Designing a minibinder against archaeal ThiS

The target is the archaeal thiamine biosynthesis protein ThiS: MMPEVNDVLRIEMIRDDLESEEKKQLKLEEKTDVKQLLDKQGIERQEVLVSRNGTILTDNHEIKDGDEIRVMDVIAGG

The starting design is an 87-residue minibinder: SILIPVVMPNGEHFTVNLEDLVDVLRRWFEMSRRKYGGRISPKDLKRLGQRVEDAASRIEASEDLAEIQRIMQNAVDAIRAALDAAK

The predicted pose of the binder on its target:
Amino acid sequence: MMPEVNDVLRIEMIRDDLESEEKKQLKLEEKTDVKQLLDKQGIERQEVLVSRNGTILTDNHEIKDGDEIRVMDVIAGG
Amino acid sequence: SILIPVVMPNGEHFTVNLEDLVDVLRRWFEMSRRKYGGRISPKDLKRLGQRVEDAASRIEASEDLAEIQRIMQNAVDAIRAALDAAK
Repeated sequence: MMPEVNDVLRIEMIRDDLESEEKKQLKLEEKTDVKQLLDKQGIERQEVLVSRNGTILTDNHEIKDGDEIRVMDVIAGG
Repeated sequence: SILIPVVMPNGEHFTVNLEDLVDVLRRWFEMSRRKYGGRISPKDLKRLGQRVEDAASRIEASEDLAEIQRIMQNAVDAIRAALDAAK
């Protein structure tokens, strides 16, 4: 049984915690919260904050289809 | 859900869900402490941490949204001021 496309979430992740801003499209094949998303991307949860459309998310917030997720370092200019 | 506007220590404007305010405040303090805490005296850092926890307790006890926003912003501003002084 192959995973079905209709269970896929498509999101845009913006890495703003790196030397330069990076944008990428992600395909999530199962229900995913912020904690799981960061783990899958190899991002240390305690090093970043995450926002969706200008609202800060916490670890347990569920990611939804079409979300624009920004990963940020809280202290700019370091 | 109820969104609380906050100007974060980096100067950017965000909103935070009311139910997440305390968690976000603690995270912001912890990240700031980890990254820049070595530039702040241990005594001042301890006092700042106590201010953060006092703010968290008052936010949890209040049902007044304007008071909650003020308490949150005052705590965030205290973190920013400590970081600015350490630069």

The site spans three stretches of the target: R45 to L49, a loop region from G54 to H61, and the tail from M72 to G78. The binder's second strand pairs with the loop's backbone, its first helix lies across target L49 and V74, and its third helix reaches target I75.

All structures and outcomes here are computed predictions about the interface, not measurements. Each mutant is built from the running best, initially the starting design, and compared with it.

Mutant 1. With V to T at position 16 and L to P at position 83, the binder is expected to bind less tightly. The polar threonine only grazes target I56, where valine packed, and proline gives up the contact with target I75. Proline may also disturb the third helix, but either substitution could be responsible.

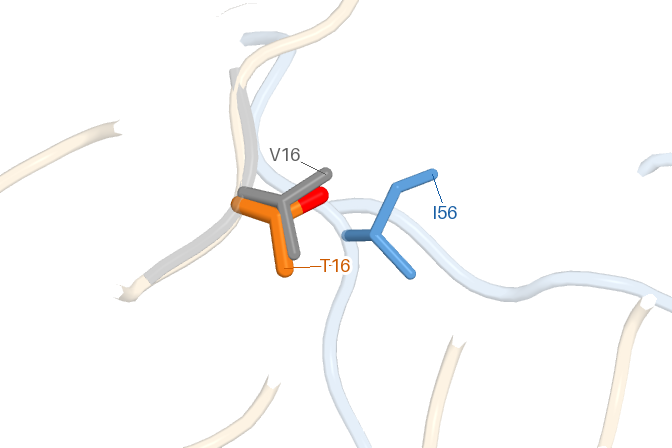
V to T at position 16 beside target I56, with the old side chain gray, the new one orange and the target blue. Each close-up shows one of several predicted models, with close polar atoms joined by dashes; the discussion ignores those that don't recur across predictions.

Mutant 2. Introduce L to R at position 83 and what you get is no real shift in predicted binding. Packing against target I75 gives way to hydrogen bonds with the backbone of target I75 and G78, apparently an even trade. The binder keeps L83.

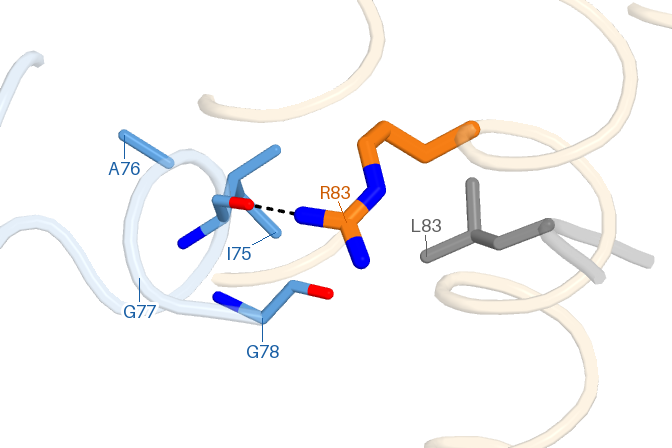
L to R at position 83, with target I75 through G78.

Mutant 3. For predicted binding, pairing N to D at position 10 with F to V at position 14 is neutral. Phenylalanine covered target S51, G54, I56 and M72, while valine reaches only I56. Binder position 10 merely brushes the target's tail before and after. Neither substitution is kept.

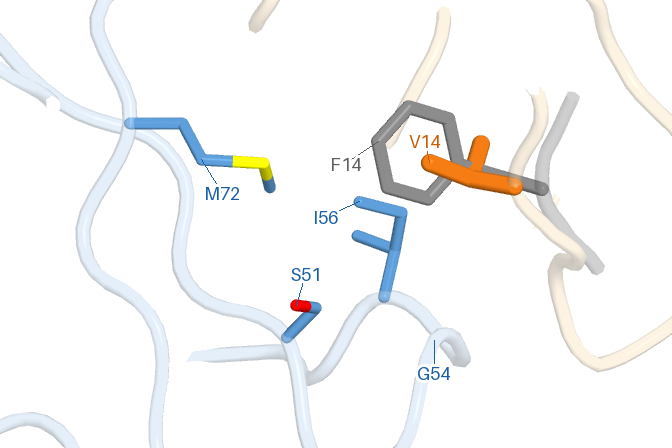
F to V at position 14, with target S51, G54, I56 and M72.

Mutant 4. Modelled affinity after T to V at position 15 and M to F at position 31 stands below that of the running best. Valine preserves the strand pairing but lacks the hydroxyl that bonded to target T55. Phenylalanine contacts target Q46 instead of E47 while retaining V48, L49 and V74. The lost bond, the rigid ring or both may be the cost.

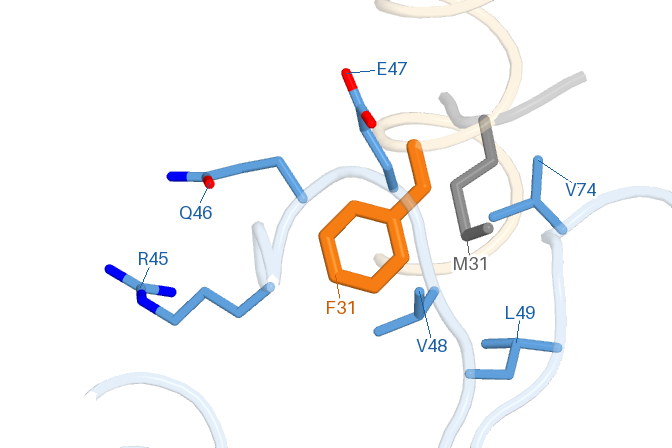
M to F at position 31, with target R45 through L49 and V74.

Mutant 5. With L to M at position 3, computed engagement with the target likely remains steady. Methionine reaches from the first strand to pack against target T55, which leucine only skimmed, but the extra contact brings no evident gain.

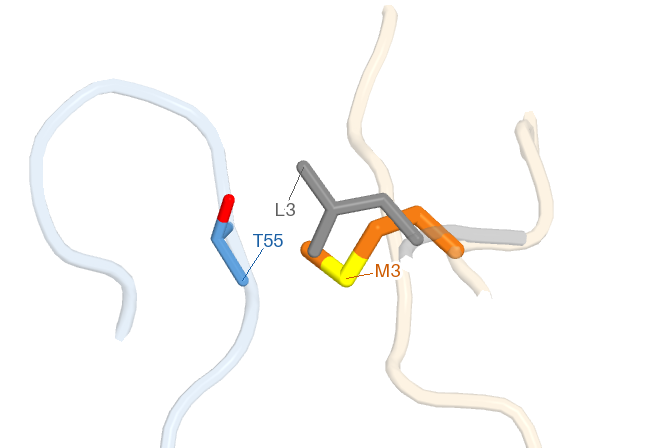
L to M at position 3, beside target T55.

Mutant 6. With V to L at position 24, the binder is expected to bind about as tightly. The longer side chain on the first helix holds target I56 and adds L49. Again, more contact is not enough, and the starting design remains the running best.

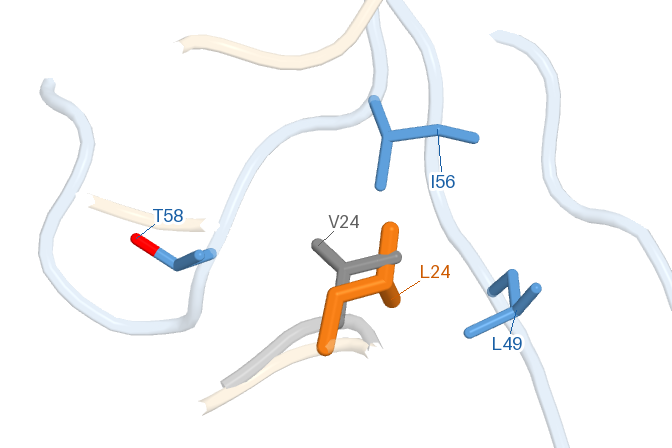
V to L at position 24, with target L49, I56 and T58.

Mutant 7. Introduce N to F at position 17 and predicted binding improves. Asparagine hardly reached target T55 and H61, whereas phenylalanine rests against both. Its broad ring plausibly buries surface beside the paired strand that a small amide leaves open. F17 is carried forward.

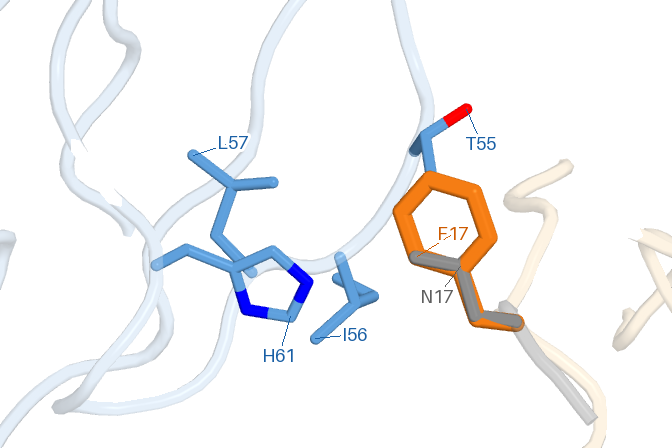
N to F at position 17, with target T55, I56, L57 and H61.

Mutant 8. For modelled binding, F to V at position 14 together with Y to L at position 36 is beneficial. Valine keeps only target I56, and leucine loses tyrosine's contact with target I75. Meanwhile, binder M8 settles against target L49 and M72, and binder P9 against target V74. Smaller side chains may let the interface resettle, though neither substitution can be credited alone. Both are kept.

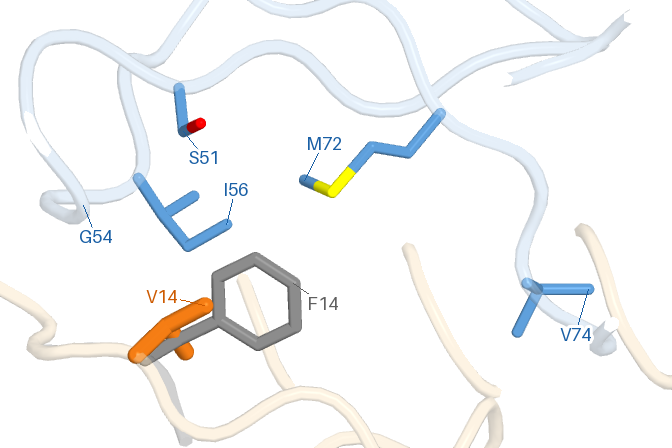
F to V at position 14, with target S51, I56, M72 and V74.

Mutant 9. Predicted affinity after F to I at position 17 falls below that of the running best. Isoleucine meets the same target residues, T55 and H61, so a flat ring may simply fit them better. Elsewhere, binder M8 loses target L49 and binder K35 loses target V74.

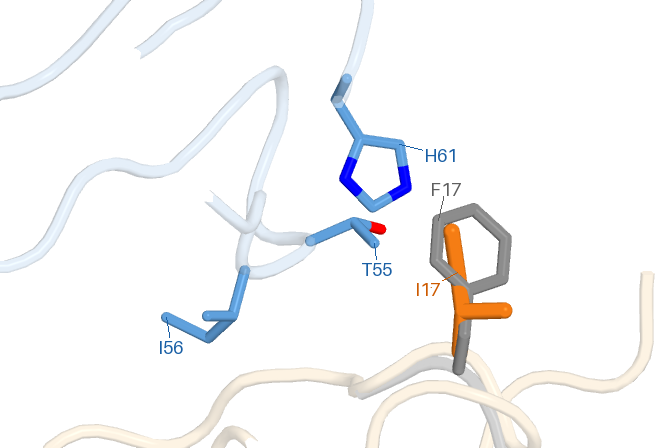
F to I at position 17, with target T55, I56 and H61.

Mutant 10. With M to Y at position 31 and L to M at position 83, modelled engagement likely fades. Binder M83 still packs against target I75, but tyrosine trades target E47, V48 and L49 for Q46. Binder R27 also loses its hydrogen bond to the backbone of target V48. As in mutant 4, a ring at position 31 looks unhelpful, though both tests include a second substitution.

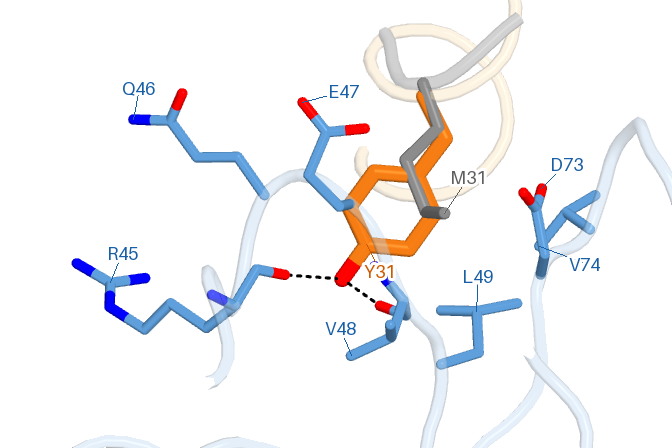
M to Y at position 31, with target R45 through L49, D73 and V74.

Mutant 11. With R to S at position 27, the binder is expected to bind less tightly. Arginine hydrogen-bonded to the backbone of target R45 and V48 and lay against Q46. Serine makes no lasting contact, probably because it is too short to span the gap.

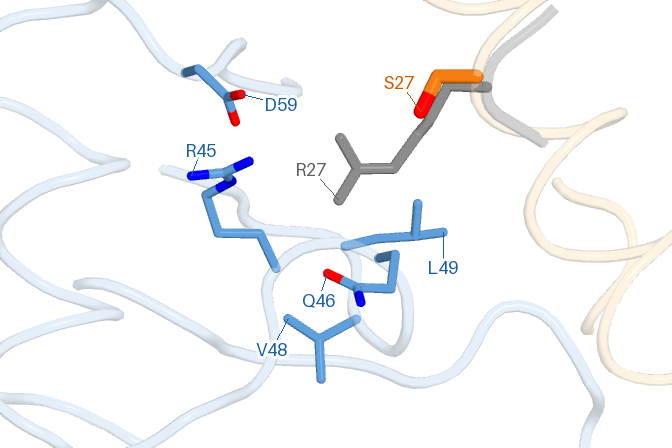
R to S at position 27, with target R45, Q46, V48, L49 and D59.

Mutant 12. Introduce D to H at position 20 and R to Q at position 27, and predicted binding hardly moves. Histidine sits against target T58 as aspartate did. Glutamine forfeits arginine's hydrogen bonds but, unlike serine, reaches target L49, which may compensate. The running best is unchanged.

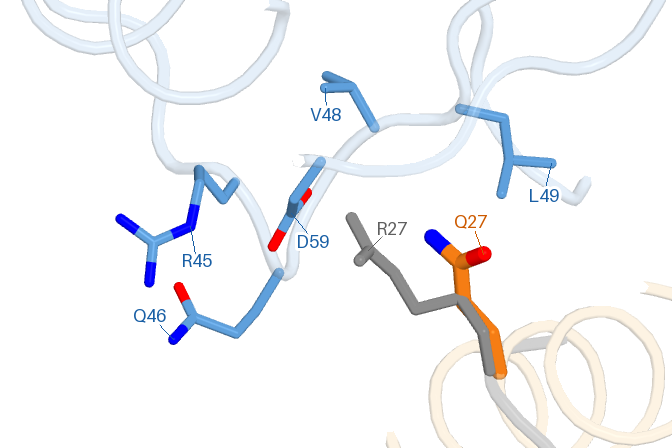
R to Q at position 27, with target R45, Q46, V48, L49 and D59.

Mutant 13. For computed binding, W to I at position 28 is beneficial. Tryptophan pressed against target L49 and I56, while isoleucine only grazes L49, V74 and I75. Removing bulk may help other residues fit: binder M8, P9 and R27 gain target V74, I75 and L49, respectively, although some other contacts disappear. I28 joins the running best.

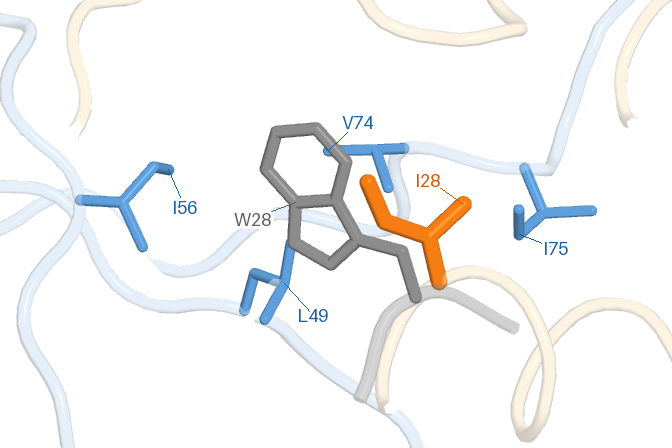
W to I at position 28, with target L49, I56, V74 and I75.

Mutant 14. Predicted affinity after T to L at position 15 and K to Q at position 87 stands level with that of the running best. Leucine loses the hydrogen bond to target T55 but keeps the backbone pairing with G54 and I56, suggesting that the hydroxyl is dispensable here. Glutamine drops a faint contact with target G78. Neither is kept.

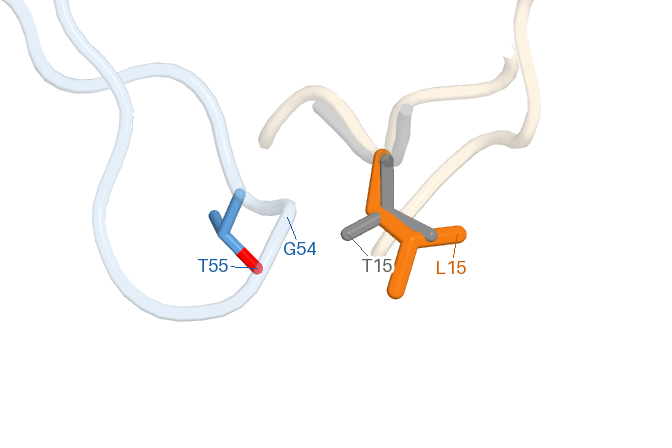
T to L at position 15, with target G54 and T55.

Mutant 15. With V to F at position 14 and T to L at position 15, modelled engagement likely holds steady. The restored ring regains target S51, G54 and M72, and leucine again preserves the strand pairing. Read alongside mutant 14, this suggests that the ring adds little. The binder retains V14 and T15.

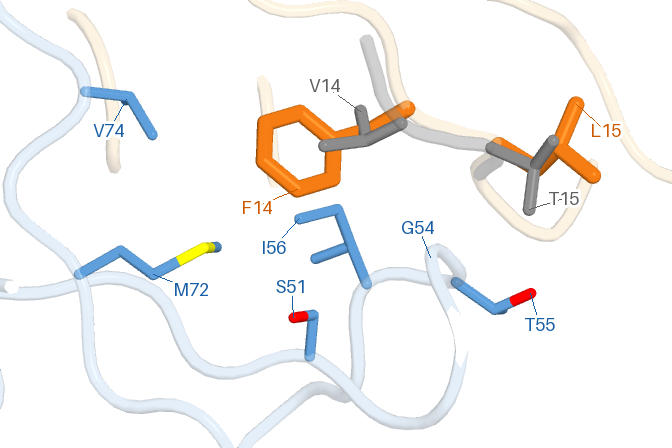
V to F at position 14 and T to L at position 15, with target S51, G54, T55, I56 and M72.

Mutant 16. With S to L at position 32 and L to R at position 83, the binder is expected to bind more tightly. Leucine offers target I75 a hydrophobic surface where serine scarcely touched it. Arginine also packs against target I75 and hydrogen-bonds to the backbone of I75 and G77. R83 alone was neutral in an earlier background and L32 is untested alone, so the gain belongs to the pair. Both are kept.

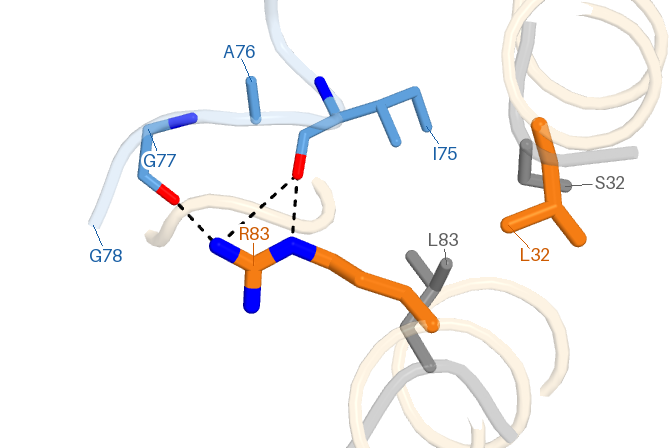
S to L at position 32 and L to R at position 83, with target I75 through G78.

The best design overall is mutant 16, which carries V14, F17, I28, L32, L36 and R83. Its interface is confidently modelled, and it is predicted to bind far better than the start.

Its sequence is: SILIPVVMPNGEHVTVFLEDLVDVLRRIFEMLRRKLGGRISPKDLKRLGQRVEDAASRIEASEDLAEIQRIMQNAVDAIRAARDAAK

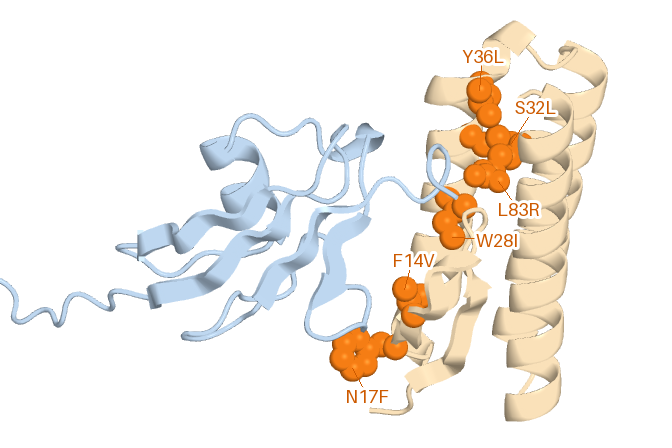
The final complex, with the target pale blue, the binder pale orange and side chains that differ from the start as orange spheres.

What does ThiS want from a binder? Along the target's loop, the predictions favor a strand that pairs with G54 and I56 through the backbone of binder position 15. Hydrophobic side chains at binder positions 14 and 16 cover target I56, and valine is enough at both. An aromatic ring at position 17 suits target T55 and H61.

On the first helix, they favor a long polar side chain at position 27, an aliphatic one at 28 and, more tentatively, flexible methionine at 31 against target V48 and L49. Binder R34 and K35 add salt bridges to the acidic patch of target E47 and D73. At the target's tail, they favor binder L32 and R83 together, packing around target I75 while arginine bonds to the backbone.

The predictions argue against serine at binder position 27, isoleucine at 17 and bulky tryptophan at 28. Rings at 31, threonine at 16 and proline at 83 also look worth avoiding, though that evidence comes only from paired substitutions.